Biochemist: The target is a glyoxalase/bleomycin resistance/dioxygenase superfamily protein from the Brucella/Ochrobactrum group: MNIIAHVEIPVTDIDRAIAFYSDVFRVGFGKIAEIHGNRMAYFPFEEGKEGASCALAEGEVYVPTVNGAIIYFSVTDIDAVIARATAIGSDLLFPKTALPDGGFVAEILDSEGNRIAIQQL

The starting antibody Fv, numbered sequentially along each chain, is: VH: QVQLQESGPGLVKPSETLSLTCTVSGFSKSLNAVHWVRQAPGKGLEWLGVISGKGNSEYNTPFTSRLTISVDTSKNQFSLKLSSVTAADTAVYYCARHPPAAEHHWGQGTLVTVSS VL: EIVLTQSPDFQSVTPKEKVTITCRASQSVDNYLHWYQQKPDQSPKLLIKHADELVSGIPSRFSGSGSGTDFTLTINSLEAEDAATYYCQQKDEIPFTFGQGTKLEIK

In silico complex, binder last:
Amino acid sequence: MNIIAHVEIPVTDIDRAIAFYSDVFRVGFGKIAEIHGNRMAYFPFEEGKEGASCALAEGEVYVPTVNGAIIYFSVTDIDAVIARATAIGSDLLFPKTALPDGGFVAEILDSEGNRIAIQQL
Amino acid sequence: QVQLQESGPGLVKPSETLSLTCTVSGFSKSLNAVHWVRQAPGKGLEWLGVISGKGNSEYNTPFTSRLTISVDTSKNQFSLKLSSVTAADTAVYYCARHPPAAEHHWGQGTLVTVSS
Amino acid sequence: EIVLTQSPDFQSVTPKEKVTITCRASQSVDNYLHWYQQKPDQSPKLLIKHADELVSGIPSRFSGSGSGTDFTLTINSLEAEDAATYYCQQKDEIPFTFGQGTKLEIK
């Protein structure tokens, strides 16, 4: 059993974050949900597929940081993702690096100030 | 308010290097990227490349051997150098900032003429 | 490289008419297609982002539609100030190419 069930990415401006993650990762978000004063935007999630559910979370306790847990996003074309991130001003914090098993990894800064990772297997 | 201003020589001799600076002023969010676009007289827009605030860049394929885009993060200054110019490089050159969730900002453009 | 082909290249139009400009991409760009207006001796101005999102401050007579390869910019009741050249741009993949432009003139 993979024990990570859900991830929340702290954001200070959820509309800006939706635009960033939509443009860079080519994912769609549903309507923003409001839950006890917090605003949540969920990534697409398919039950039975690999990975945990994930949301962008705006609220008092959600403070972006470059020093937090690093979320790895699986992508099919890491070069295209890096190029789209560059085009909107995301900094490449860890350059595209080959993995021993034939994949690639890189780290970028998101629109909110979080360090996130991208991987192509 | 964010403003961009292109500057540089308006006349460049053939075979020399075209050099431009884009100065970004006003409020700026953490994501800074400057796109360079040119427009030959009476022609359409041509995307040249983009650079992020820390120097990650992407170029339009025909320009990869001649074009260098750079940034001085301490001054919010972005530079474009195009080497070995010909008359075909005569154009109005724009710098622009295209944030994903905010207003796009374009400089007013600067005409560069390549002539003897 | 993704080629964007606009139609028409030129159109002379009467005020109050509905104007339709199309942009066709050589491959899918999903909704990463933007529309710009450029008046003589001015910088381009963003009108529509992501195919159909009207930019704040742009008059509601402008609208966009489409996804994938076929996109449309519509001006529902043309005004004299709308005389300009219109460009589509894709930002799905580098290089972020523009269409060749559509020039609108007022009769």

Where does it sit?

Structural biologist: The structures and binding effects here are all computed, not measured. The heavy chain covers the target's helix and loop from A83 to L92, and reaches R16, A19, F20 and S111. The light chain meets target S22, D23, R26, A83 and A87.

Biochemist: With heavy-chain E58D and light-chain I94F, would you call the result a stronger or weaker binder?

Structural biologist: Much weaker, by prediction. Heavy-chain E58 lies against target A83 and T86, and light-chain I94 against A83. The mutant has no reliable placement. A shorter acid may fall short of this helix, or phenylalanine may crowd it, but their effects can't be separated.

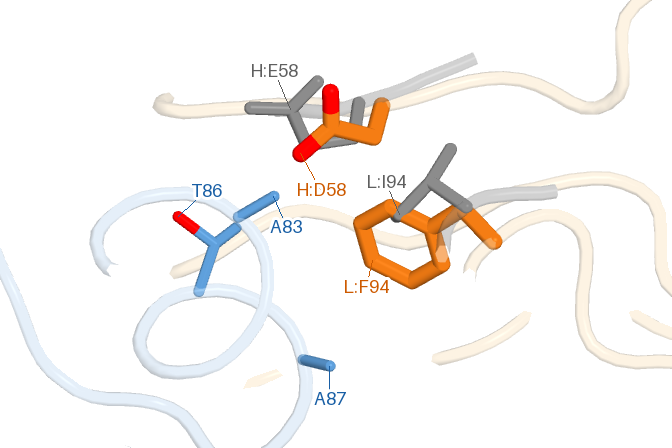
Light-chain I94F and heavy-chain E58D near target A83, T86 and A87, with old side chains gray, new ones orange and target residues blue. Throughout, dashed lines are the polar contacts of just the one model drawn; some don't hold up in repeat predictions, and the text doesn't count them.

Biochemist: How would light-chain F96L change the interaction?

Structural biologist: It likely wouldn't. The ring rests on target A87, while leucine makes no consistent contact, so that touch seems dispensable. The working design keeps phenylalanine.

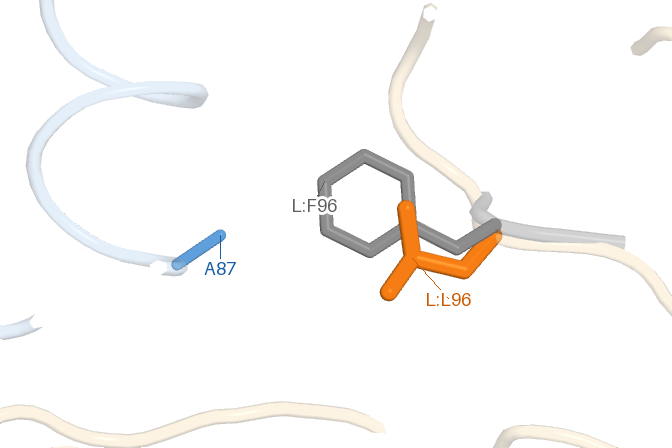
Light-chain F96L beside target A87.

Biochemist: Assess whether heavy-chain P100K damages binding.

Structural biologist: It doesn't; predicted binding is stable. Lysine gives up proline's packing against target A19 and I88. Heavy-chain A101 also leaves target R16, and light-chain H50 loses its hydrogen bond to target D23. The contacts don't explain why this costs nothing. Proline stays.

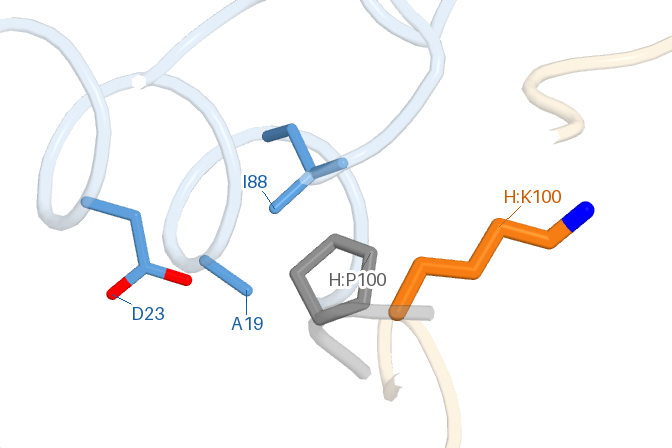
Heavy-chain P100K with target A19, D23 and I88.

Biochemist: Would heavy-chain N56F make a stronger or weaker binder?

Structural biologist: Weaker, as modelled. Asparagine fits against target T86 and L92, and with phenylalanine the docking becomes uncertain. Perhaps that space suits a small polar group better than a ring. The change is dropped.

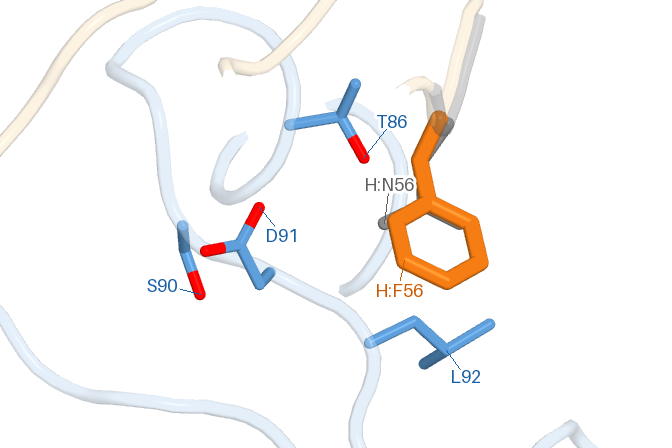
Heavy-chain N56F near target T86, D91 and L92.

Biochemist: What would heavy-chain S52K with light-chain D92G do to the interaction?

Structural biologist: They are predicted to weaken it greatly, so neither is kept. Heavy-chain S52 sits against target G89, and light-chain D92 forms a salt bridge with target R26. No dependable complex emerges. Lysine may be too long, and glycine cannot pair with arginine's charge; either could be responsible.

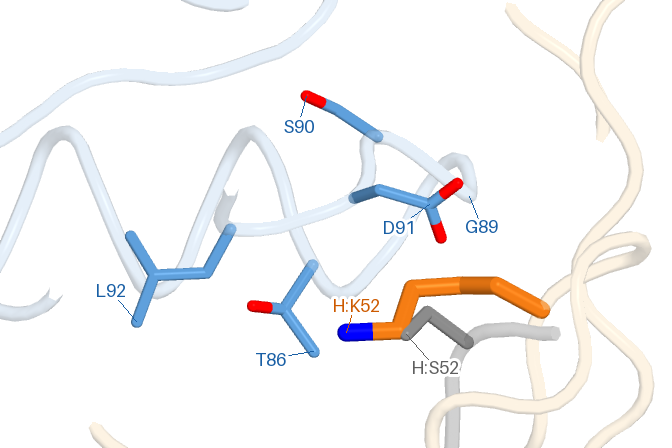
Heavy-chain S52K near target G89, S90 and D91.

Biochemist: Do heavy-chain S30Y and K54N together damage binding?

Structural biologist: They don't; predicted binding improves. Serine has no lasting contact, whereas tyrosine spreads over target L109, S111, E112 and G113. Asparagine retains lysine's packing and backbone hydrogen bond with target D91, and adds a bond to the backbone of target L92.

Either gain might outweigh the losses: heavy-chain A33 leaves target I88, and light-chain H50 releases target D23. This mutant becomes the working design.

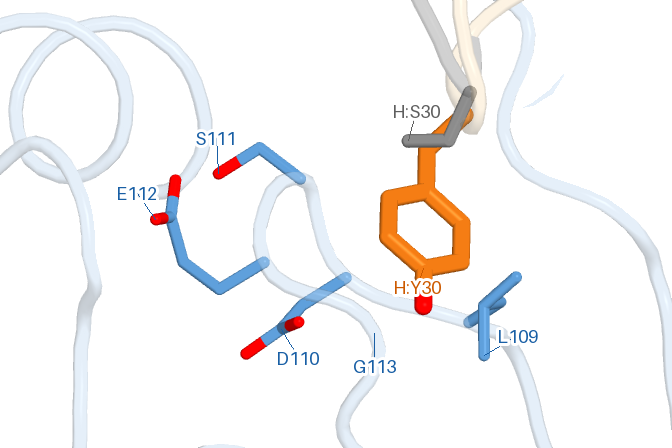
Heavy-chain S30Y with target L109 through G113.

Biochemist: If heavy-chain S52Y and E58W were added, would the binder be stronger or weaker?

Structural biologist: Far weaker in the prediction, and both are discarded. Serine touches target G89, and glutamate target A83 and T86. Two large rings may overfill that region, though without a trustworthy placement I can't blame either.

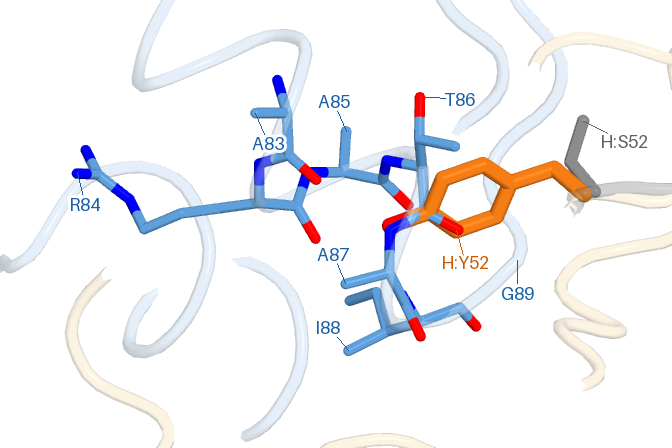
Heavy-chain S52Y, laid onto the earlier design's pose, near target A83 through G89.

Biochemist: How would heavy-chain A101G affect the interaction?

Structural biologist: Probably very little. Alanine leans on target R16, while glycine only grazes target A19. Heavy-chain P100 gains contact with target F20, perhaps compensating. The working design is unchanged.

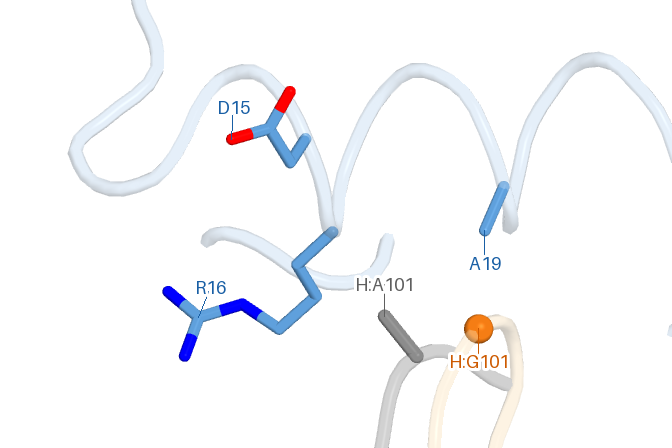
Heavy-chain A101G near target D15, R16 and A19.

Biochemist: Assess whether heavy-chain E58Y harms binding.

Structural biologist: It doesn't; computed binding improves, and the change is carried forward. Tyrosine meets the same target residues, A83 and T86, but its flat ring may cover their methyl groups better than a carboxylate does. Elsewhere, heavy-chain P100 reaches target F20 and light-chain D30 forms a salt bridge with target R26, while heavy-chain S52 leaves target G89.

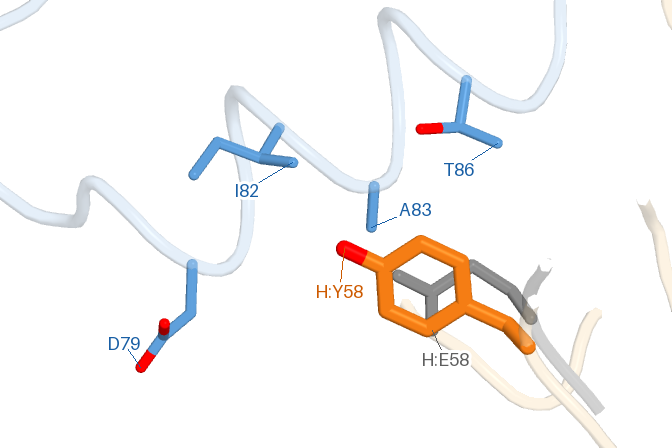
Heavy-chain E58Y beside target I82, A83 and T86.

Biochemist: With heavy-chain N54D, would you expect a stronger or weaker binder?

Structural biologist: Neither; predicted affinity is comparable. Aspartate still touches target D91 and bonds to the backbone of target L92, but loses the backbone hydrogen bond to D91 and puts two negative charges together. Heavy-chain N56 also leaves target L92. New packing of heavy-chain L31, A33 and S52 against target S90, I88 and G89, respectively, may offset this. Asparagine stays.

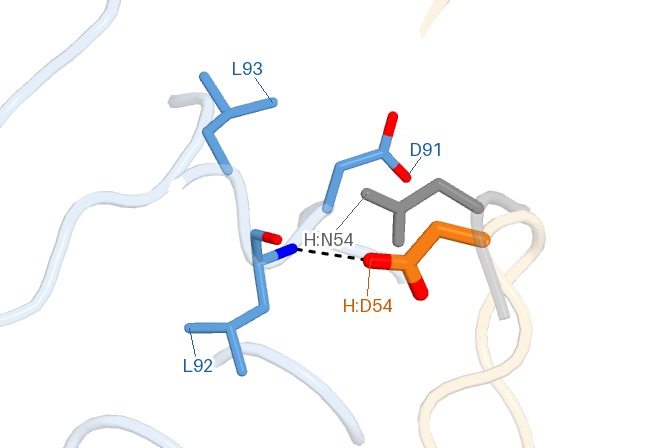
Heavy-chain N54D with target D91, L92 and L93.

Biochemist: How would heavy-chain Y30F plus Y58R change the interaction?

Structural biologist: They would be expected to weaken it sharply. Phenylalanine covers much the same patch as tyrosine, target L109, E112 and G113, plus S111. Arginine only brushes target I82, A83 and T86. Heavy-chain P100 loses target F20 and light-chain D30 its salt bridge, though heavy-chain L31 and S52 gain packing. That points toward Y58R, without isolating it. Both tyrosines stay.

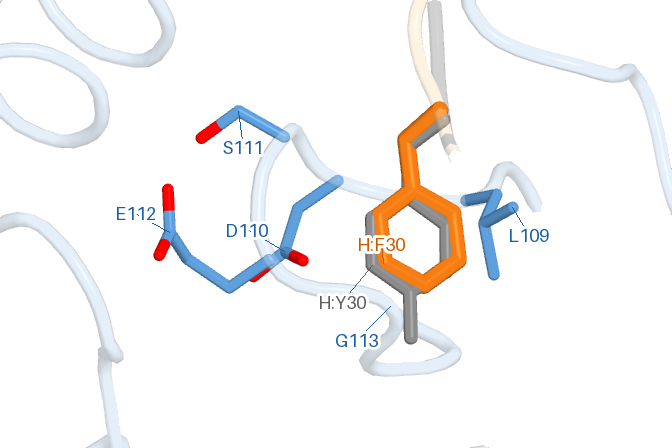
Heavy-chain Y30F with target L109 through G113.

Biochemist: Does heavy-chain Y30T damage binding?

Structural biologist: No; modelled binding holds steady. Threonine gives up target E112 and G113, but touches L109 and S111 and hydrogen-bonds to the latter's backbone. A ring therefore seems optional here, although the working design retains it.

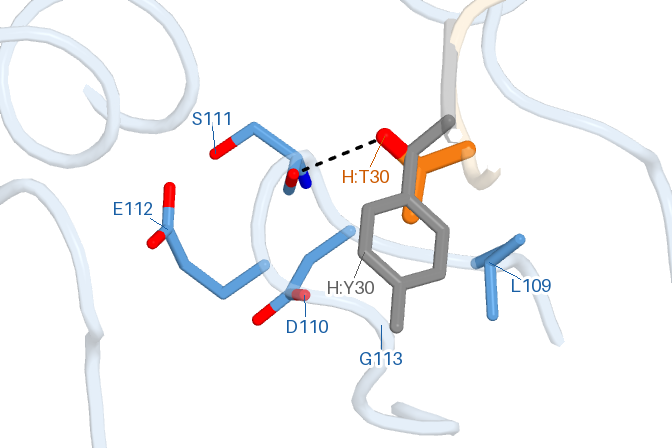
Heavy-chain Y30T with target L109 through G113.

Biochemist: If light-chain K91T were made, would the binder be stronger or weaker?

Structural biologist: Stronger, by prediction, so it is adopted. Lysine only skims target R84 and A87, and threonine hardly reaches target R26. The benefit may be indirect, or come from removing a positive charge near arginines. Light-chain Y32 gains a hydrogen bond to target D23 and heavy-chain L31 meets target S90, while light-chain D30 loses its salt bridge.

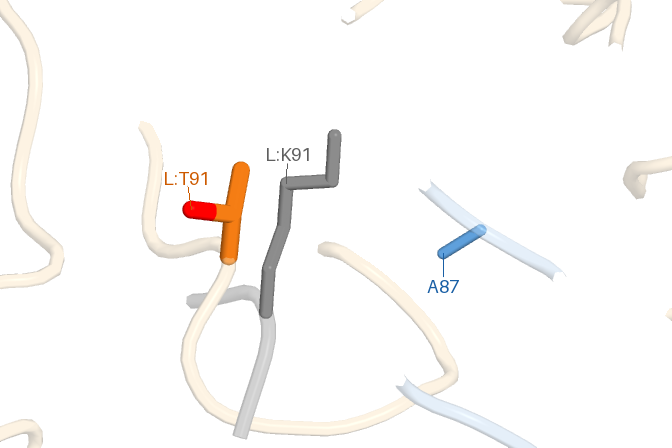
Light-chain K91T near target A87.

Biochemist: How would heavy-chain P99G with A101G alter the interaction?

Structural biologist: They are predicted to strengthen it, and both are kept. Proline grazes target I88, and its replacement grazes target D23 and I88. Heavy-chain position 101 trades a faint touch on target A19 for a backbone hydrogen bond to target D23. Two glycines may let the loop bend toward that acid. A101G alone is neutral in an earlier background, so the gain could reflect P99G, the pairing or the intervening changes.

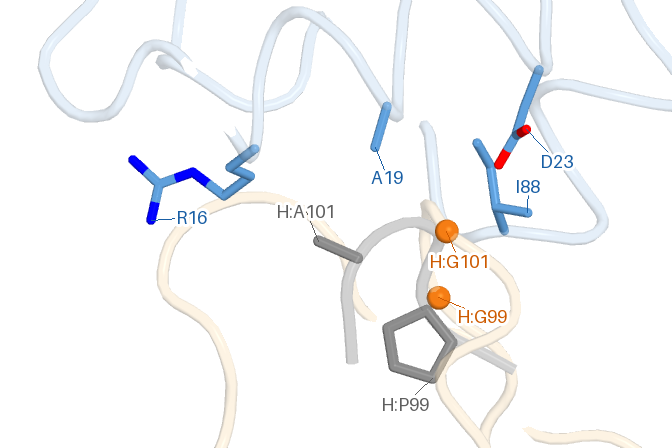
Heavy-chain P99G and A101G near target A19, D23 and I88.

Biochemist: Which design ranks best overall?

Structural biologist: The one with heavy-chain S30Y, K54N, E58Y, P99G and A101G, plus light-chain K91T. Its interface is confidently modelled, and its predicted binding is far better than the start's: VH: QVQLQESGPGLVKPSETLSLTCTVSGFSKYLNAVHWVRQAPGKGLEWLGVISGNGNSYYNTPFTSRLTISVDTSKNQFSLKLSSVTAADTAVYYCARHGPGAEHHWGQGTLVTVSS VL: EIVLTQSPDFQSVTPKEKVTITCRASQSVDNYLHWYQQKPDQSPKLLIKHADELVSGIPSRFSGSGSGTDFTLTINSLEAEDAATYYCQQTDEIPFTFGQGTKLEIK

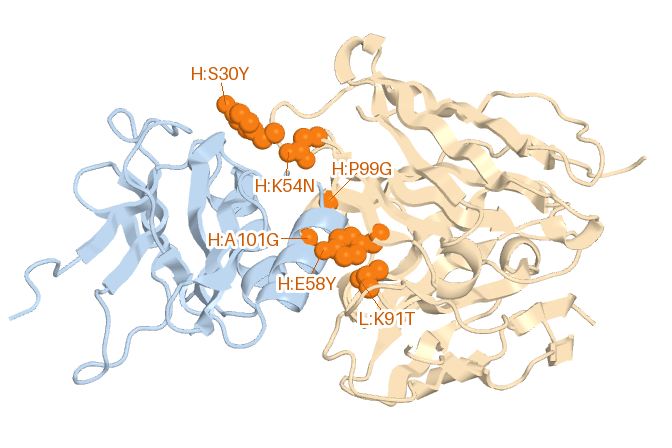
The whole final complex, target pale blue and binder pale orange, with side chains that differ from the start as orange spheres.

Biochemist: What does this target want from a binder?

Structural biologist: On the heavy chain, the predictions favor tyrosine at 58 over target A83 and T86, tyrosine or threonine at 30 against target L109, and a short hydrogen-bonding side chain at 54 beside target L92. They also favor glycines flanking heavy-chain P100, with the backbone reaching target D23. Heavy-chain L31 covers target F20, and heavy-chain H35 bonds to target A87's backbone, though neither is varied.

On the light chain, they favor threonine over lysine at 91, in a design where Y32 and D92 hold target R26.

They disfavor phenylalanine at heavy-chain 56. Bulk at heavy-chain 52, aspartate, tryptophan or arginine at heavy-chain 58, phenylalanine at light-chain 94 and loss of light-chain D92 also look risky, though each appears only alongside another change.